# Shaping an antibody against protocadherin gamma-C4

An arginine sits beside a tyrosine on a loop of the target, a cadherin domain of human protocadherin gamma-C4. The binder, an antibody Fv, covers this loop and the neighboring strands. Every complex described here is a computed model, and every outcome is a prediction rather than a measurement.

Target sequence: PGSLCPQALPPSVGAGHLITKVTAVDLDSGYNAWVSYQLLEAPDPSLFAVSRYAGEVRTAVPIPADLPPQKLVIVVKDSGSPPLSTSVTLLVSLEEDTHPVVPDL

Starting design: VH: QVQLVQSGAEVKKPGASVKVSCKGSGYTFSFWNIHWVRQAPGQRLEWIGEIDPLDGIIKYNQKFKGRVTLTVDISASTAYMELSSLRSEDTAVYYCARQQFLPDILVLIWGQGTLVTVSS VL: DVVMTQSPLSLPVTPGEPASISCRSSQSLLNFPGTSDLNWYLQKPGQSPQLLIYGASNRFSGVPDRFSGSGSGTDFTLKISRVEAEDVGVYYCMQDDYFLPTFGQGTKVEIK

Predicted complex (target, then binder):
Amino acid sequence: PGSLCPQALPPSVGAGHLITKVTAVDLDSGYNAWVSYQLLEAPDPSLFAVSRYAGEVRTAVPIPADLPPQKLVIVVKDSGSPPLSTSVTLLVSLEEDTHPVVPDL
Amino acid sequence: QVQLVQSGAEVKKPGASVKVSCKGSGYTFSFWNIHWVRQAPGQRLEWIGEIDPLDGIIKYNQKFKGRVTLTVDISASTAYMELSSLRSEDTAVYYCARQQFLPDILVLIWGQGTLVTVSS
Amino acid sequence: DVVMTQSPLSLPVTPGEPASISCRSSQSLLNFPGTSDLNWYLQKPGQSPQLLIYGASNRFSGVPDRFSGSGSGTDFTLKISRVEAEDVGVYYCMQDDYFLPTFGQGTKVEIK
């Protein structure tokens, strides 16, 4: 849960852009269990949508050009009784307006 | 502004089916799950199911044992709930509701409700 | 299914006085990183339900500060510090820690 997963967005990203898909590979045996995903923390949560069962993290609206880095905490919860949970942290930031490609490598 | 507008009241006989529509506006329809909840007269709210318009994943309350079908038409920004083999105890107001993002609230924005009356 | 039990089911109140509504779950509602998925709704006469409290204790945007929620585990409380006439309606608790999401029976608050 302490791992940060960096994610870069292109500039001028519209709504619906897939940032990443969170995959719950190991809430244990997973026999008959399905998992759900919830956005727990974000500096500006209105910018993001997390699909509840597919784990897809997308932009919910067009992204401001001056967006500061966004640290998103996503809770993954299984369907057990009681449910078990864990969290994943994503760091979402804009790429620079200039395409920062190292030329001639 | 986010709104959910439902179809009008229906009167049905036992054994029939009803299909209630729920049109969303003011947001990107495919990004947010639509939930269905009903309230029979004098009884508590009862969750029926939810559908994710983007990936098609559906969860149902097993009480309805295959009588309920949830669908969406993304191009029309509309969700549908069809309840078949109607019984008199299915008389209720049926609501659609949309999830909210942070805070994560399962059913925050509610449609106006659709009265379904099942009588002989 | 997790059964949510509210008390009282009917609550006549005098404006200006406090009110308190209890909600008890049949199974412990787990705190996932500092949250319980226990919500309170008010359904005013002729209206759809509207959210008051989420996560057991967090007041939703625009909700007057006379409303407060508390509790954890199996016992939860909604308090209204000074009841106003516009607060009449039916109050519901709802849990979403366990699938299937479930609601309490409702507490009808009315002016006596």

Numbering runs sequentially along each chain, not by an antibody scheme. Binder residues are labelled heavy or light, and all others belong to the target.

At the start, heavy Glu50 forms a salt bridge with that arginine, Arg52, and a hydrogen bond to Tyr53. The light chain reaches target Trp34, Leu40, Lys77 and Pro83. Each trial is compared with the working design, the best variant so far.

## The light-chain loops

Trial 1 makes the substitution light Y98F in CDR-L3, which underperforms in silico and is dropped. The tyrosine rests against target Pro83, whereas the phenylalanine variant cannot be placed reliably. Only a hydroxyl is removed, and the proline contact does not explain why that matters.

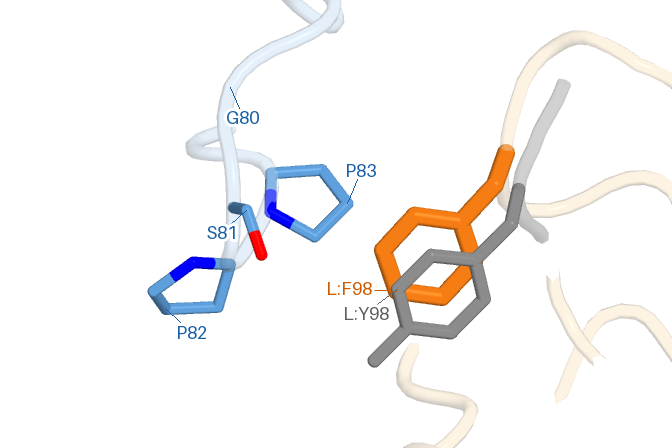
Light Y98F near target Pro82 and Pro83, with the old side chain gray, the new one orange and target residues blue. The close-ups each come from a single predicted structure, whose polar contacts are dashed; the discussion ignores those that don't recur across predictions.

In trial 2, light P33Y in CDR-L1 is expected to reduce affinity, so the proline stays. It lies against target Leu40, and with tyrosine the model finds no dependable binding position. Extra bulk or a looser backbone may be hard to accommodate in this version of the antibody.

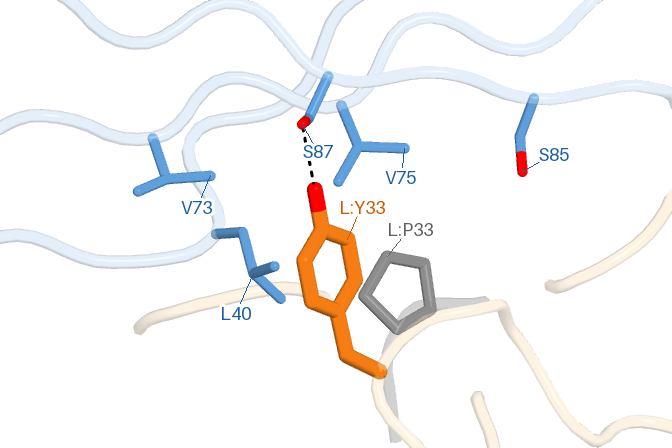
Light P33Y beside target Leu40, Val73 and Val75.

Trial 3, light F99Y in CDR-L3, is expected to hurt and is set aside. The phenylalanine touches target Trp34, while the variant's complex is uncertain. A hydroxyl buried without a hydrogen-bond partner is costly, which could be the difficulty here.

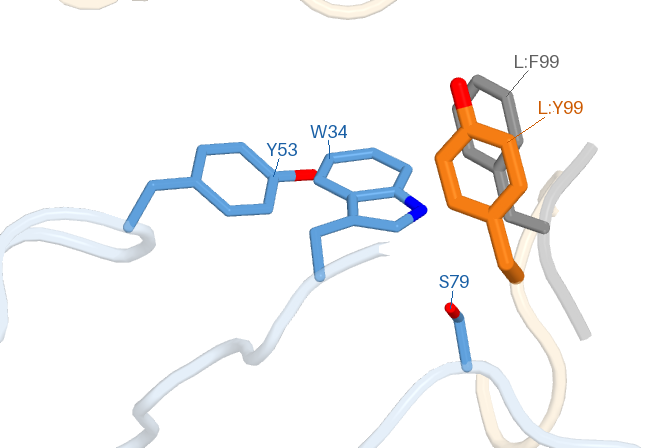
Light F99Y with target Trp34, Tyr53 and Ser79.

## CDR-H3 and the center of the site

Trial 4 introduces heavy D104G in CDR-H3, which outperforms the start in silico and gives the new working design. The aspartate only grazes target Gln38, but the glycine hydrogen-bonds to it through the backbone. Having no side chain probably lets the loop approach the strand. Heavy Phe101 also gains contact with Gln38 and heavy Glu50 packs against Arg52, although light Asp37 loses its salt bridge to Lys77.

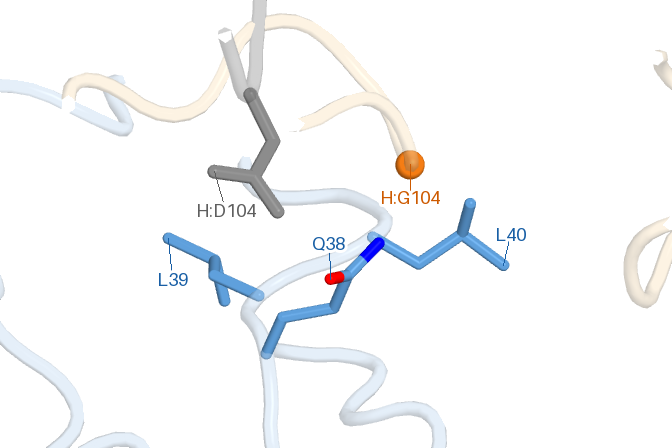
Heavy D104G near target Gln38, Leu39 and Leu40, with the old binder superimposed on the new pose.

Trial 5 pairs heavy H35Q in CDR-H1 with light F99Q, and underperforms so heavily in silico that neither is kept. In the working design, heavy His35 just brushes target Arg52, while light Phe99 nestles among Trp34, Val35, Ser36, Tyr53, Lys77, Asp78 and Ser79. The variant has no trustworthy pose. A flexible, polar glutamine seems a poor filling for that partly aromatic pocket, but either substitution could be responsible.

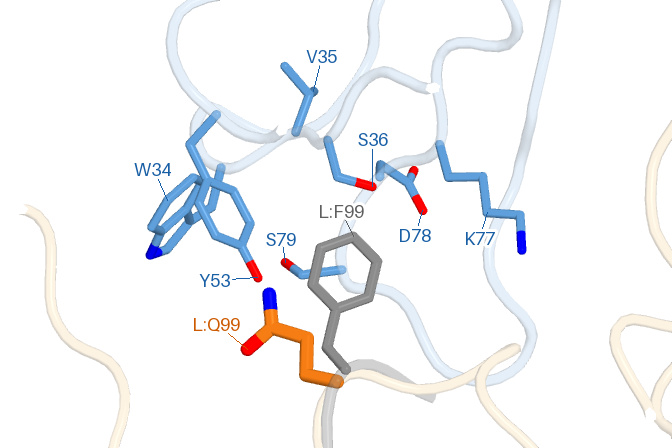
Light F99Q amid target Trp34, Ser36, Tyr53 and Lys77.

Heavy N33F in CDR-H1 and light D97S in CDR-L3, combined in trial 6, are expected to reduce affinity sharply and are discarded. Heavy Asn33 sits at the fringe of target Arg52 and Tyr53, and light Asp97 forms a salt bridge with Lys77. Crowding at the first site and a lost charge pair at the second are both plausible, though no reliable complex emerges to distinguish them.

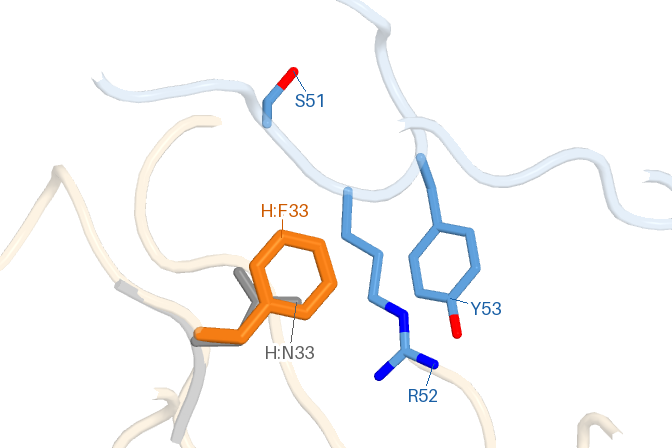
Heavy N33F by target Ser51, Arg52 and Tyr53, with the variant overlaid on the earlier pose.

Trial 7 combines heavy L106E in CDR-H3 with light F99Y. The pair is expected to hurt greatly and is left behind. Heavy Leu106 leans on target Arg52 and light Phe99 occupies its pocket, but the variant's placement is unresolved. Glutamate near arginine looks attractive, yet burying a charge pays only with good geometry. Since light F99Y was already unfavorable alone, the glutamate's share is unclear.

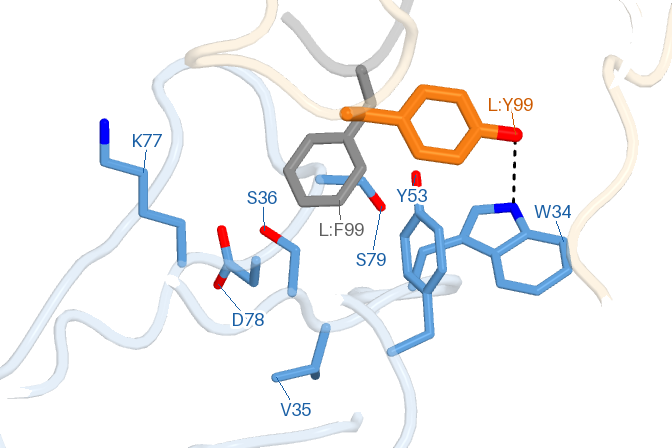
Light F99Y surrounded by target Trp34, Tyr53, Lys77 and Ser79.

With light D97Y, trial 8 performs about the same in silico, and the aspartate is retained. The salt bridge to target Lys77 gives way to a backbone hydrogen bond with that residue and packing against both it and Pro83. Elsewhere, heavy Gly104 loses its bond to Gln38, and light Phe32 parts from Val75 and Ser87. An aromatic ring can lie along a lysine's hydrocarbon stem, and such packing may offset the losses.

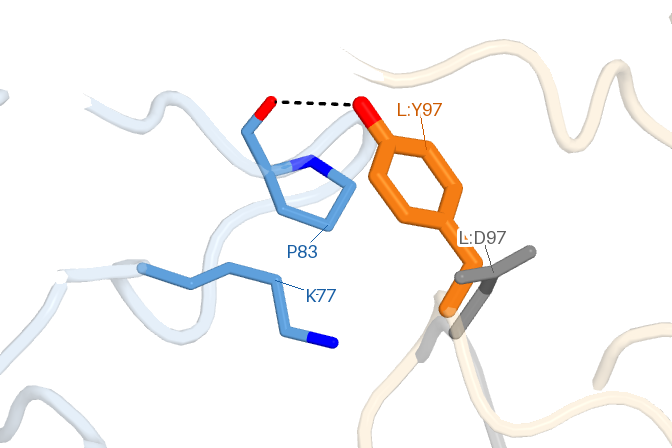
Light D97Y next to target Lys77 and Pro83.

Trial 9 changes CDR-H3 with heavy Q99E and heavy L106M, which together underperform by a wide margin in silico and are not adopted. Heavy Gln99 hardly reaches target Arg52, whereas heavy Leu106 packs against it. The new contacts cannot be modelled with confidence. Both trials that replace this leucine fare badly, but both also add an acid near Arg52, so the cause stays open.

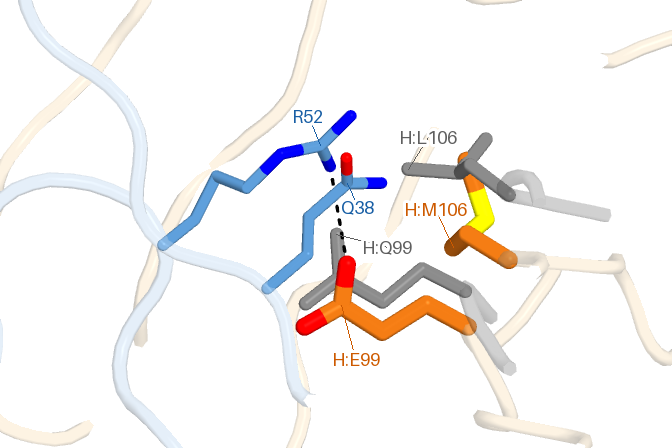
Heavy Q99E and heavy L106M with target Gln38 and Arg52.

## The flanks of the interface

Trial 10 applies light P33Y with heavy Gly104 now present. It is expected to hurt, and the working design stands. The proline's contact with target Leu40 is exchanged for a tyrosine contact with Val75. Heavy Gln99 and heavy Pro103 gain packing on Arg52 and Pro45 respectively, but heavy Phe31 leaves Ala60, and both heavy Phe101 and heavy Gly104 let go of Gln38. The larger ring may shift the whole Fv at the heavy chain's expense.

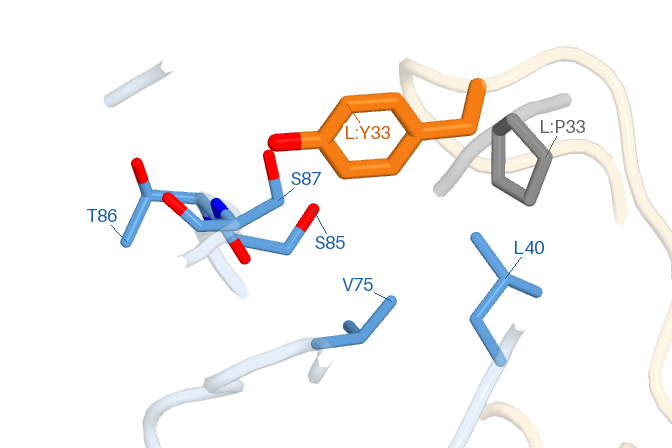
Light P33Y facing target Leu40, Val75 and Ser85 through Ser87.

In trial 11, heavy F31L in CDR-H1 is expected to enhance affinity and is carried forward. The phenylalanine touches target Ala15, Gly16, Ala49 and Ala60. Leucine gives up Ala15, keeps the others and adds Arg58, while heavy Pro103 meets Pro45. A smaller, branched side chain may fit this alanine-rich surface more closely than a flat ring.

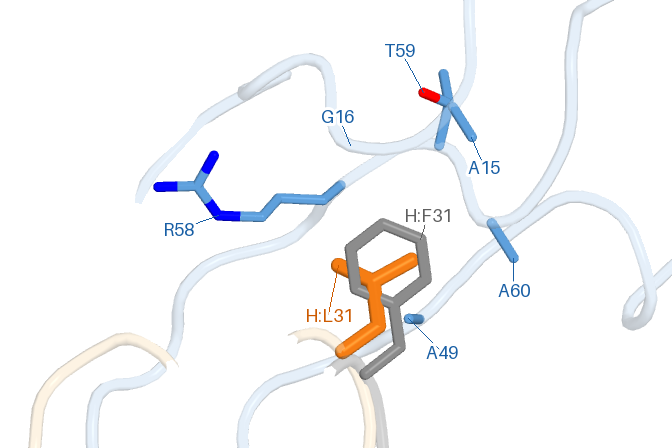
Heavy F31L among target Ala15, Gly16, Ala49, Arg58 and Ala60.

Trial 12 places light P33Y in this updated design, where it is expected to make little difference and is not kept. The proline now has no consistent partner, and the tyrosine reaches both target Leu40 and Val75. The contrast with trial 10 suggests that a substitution's cost can depend on how the other chain sits.

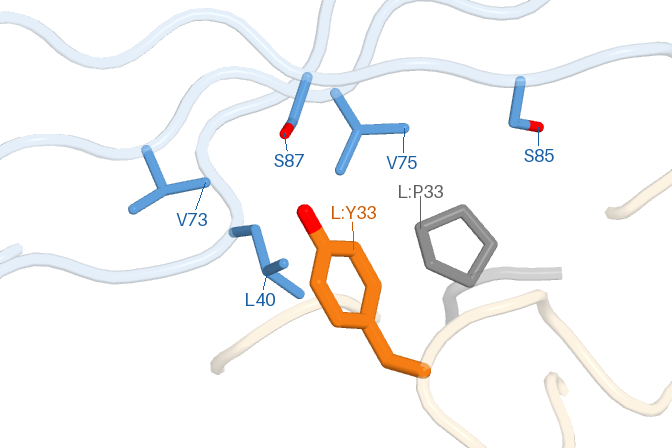
Light P33Y near target Leu40, Val73, Val75 and Ser85.

Heavy F101V in CDR-H3, trial 13, comes out about level in silico, so the phenylalanine remains. The ring contacts target Gln38 and Leu39, while valine holds only Leu39. A smaller hydrophobic group appears to be enough here.

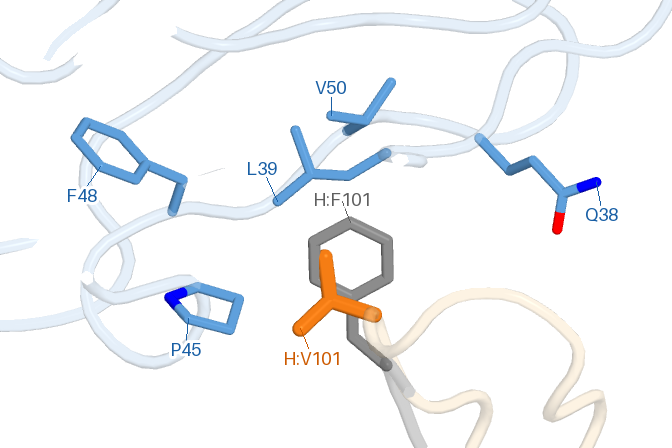
Heavy F101V beside target Gln38, Leu39 and Phe48.

Trial 14, light P33N, leaves predicted affinity about unchanged and is not taken up. Unlike the proline, the asparagine stays against target Leu40, and light Phe32 joins it there. These added contacts apparently contribute little overall.

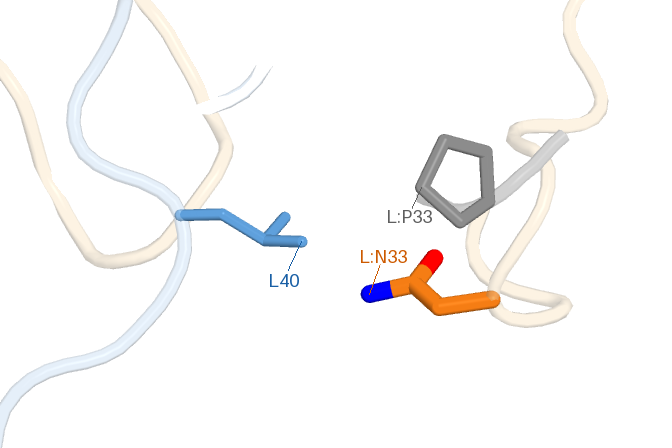
Light P33N and target Leu40, with the old binder superimposed on the new pose.

Light P33F in trial 15 roughly matches the working design in silico and does not replace it. The ring covers target Leu40 and Val75, which the proline does not steadily touch, but heavy Pro103 loses Pro45 and light Phe99 loses Val35. Hydrophobic packing gained on this flank may be repaid elsewhere.

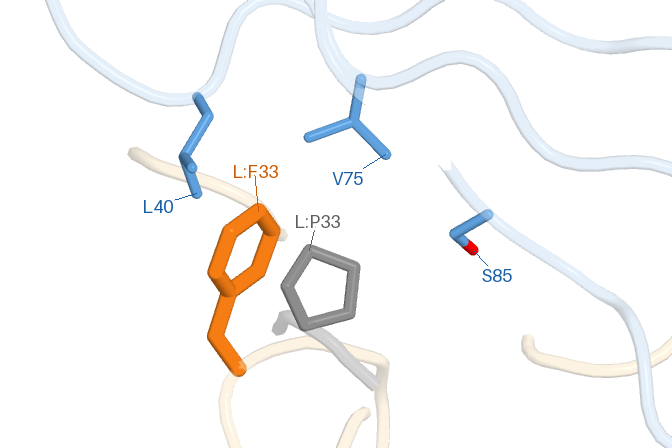
Light P33F with target Leu40, Val75 and Ser85.

## The Arg52 loop and the Leu40 strand

Trial 16 makes heavy E50H in CDR-H2, which is expected to reduce affinity severely and is rejected. The glutamate packs against target Arg52 and Tyr53, pairing its charge with the first and hydrogen-bonding to the second. Histidine yields no convincing complex. Mostly neutral and differently shaped, it probably cannot stand in for a carboxylate that serves both residues.

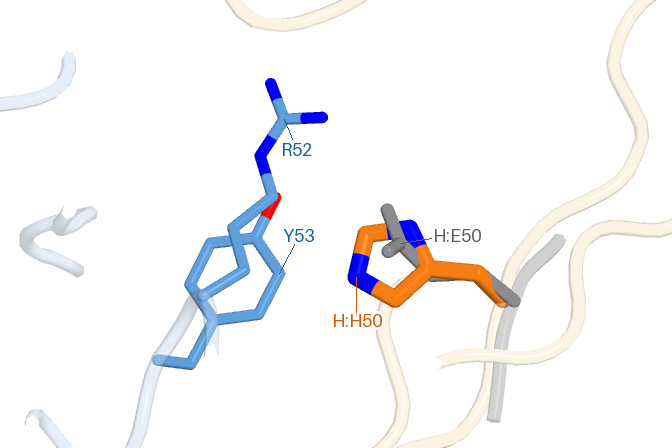
Heavy E50H facing target Arg52 and Tyr53.

Trial 17 joins heavy P103E in CDR-H3 with light P33Y. The pair outperforms the working design in silico, and both are kept. Heavy Pro103 lies against target Leu40 and Pro45, whereas the glutamate only skims Leu39 and Leu40. Light Tyr33 covers Leu40 and Val75, where its predecessor had no steady hold. Heavy Phe101 gains Arg52, and light Phe99 loses Val35.

Light P33Y alone was neutral on this same background, so heavy P103E seems to contribute, either independently or together with the tyrosine. It may free room around Leu40, but the glutamate's own contacts do not explain the gain.

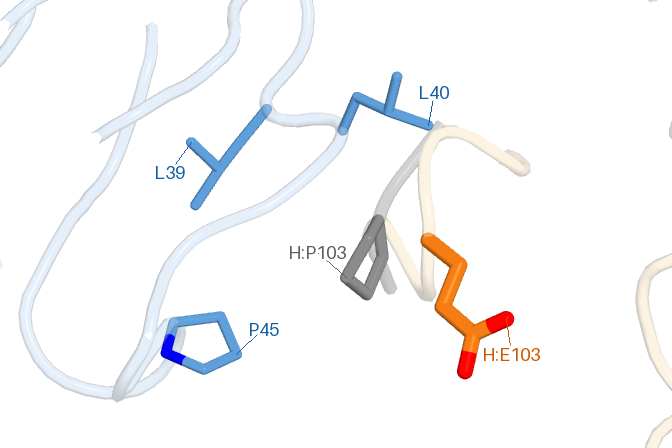
Heavy P103E near target Leu39, Leu40 and Pro45.

## The whole interface

The best design overall carries heavy F31L, heavy P103E, heavy D104G and light P33Y. It far outperforms the start in silico, and its interface is modelled with confidence.

Final design: VH: QVQLVQSGAEVKKPGASVKVSCKGSGYTFSLWNIHWVRQAPGQRLEWIGEIDPLDGIIKYNQKFKGRVTLTVDISASTAYMELSSLRSEDTAVYYCARQQFLEGILVLIWGQGTLVTVSS VL: DVVMTQSPLSLPVTPGEPASISCRSSQSLLNFYGTSDLNWYLQKPGQSPQLLIYGASNRFSGVPDRFSGSGSGTDFTLKISRVEAEDVGVYYCMQDDYFLPTFGQGTKVEIK

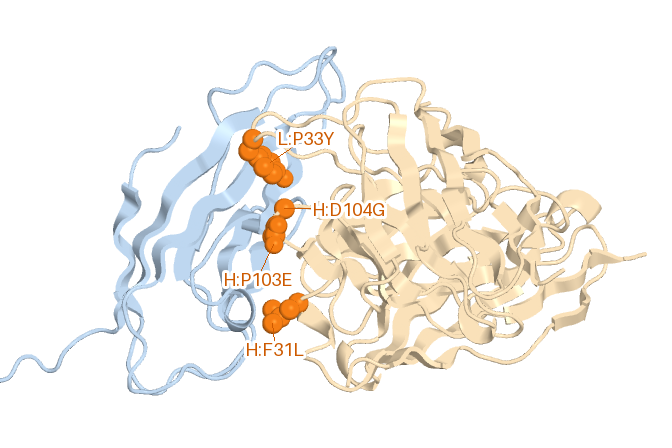
The final complex, with the target pale blue, the binder pale orange and side chains that differ from the start as orange spheres.

At the center, the predictions favor a carboxylate at heavy position 50 for target Arg52 and Tyr53, and a phenylalanine at light position 99 for the pocket lined by Trp34, Tyr53 and Lys77. In the final model, light Asp96 and light Asp97 add salt bridges to Arg52 and Lys77, though tyrosine serves about as well at light position 97.

Around that center, they favor glycine at heavy position 104, whose backbone bonds to Gln38 and Leu39, and leucine at heavy position 31 for the patch around Ala49 and Ala60. Heavy position 101 accepts either phenylalanine or valine. Tyrosine at light position 33 suits Leu40 and Val75 in some backgrounds, but comes out ahead only alongside heavy Glu103.

The models argue against histidine in place of heavy Glu50, adding a hydroxyl to light Phe99, or removing one from light Tyr98. New bulk or charge close to Arg52 also calls for caution, although that evidence comes from paired substitutions.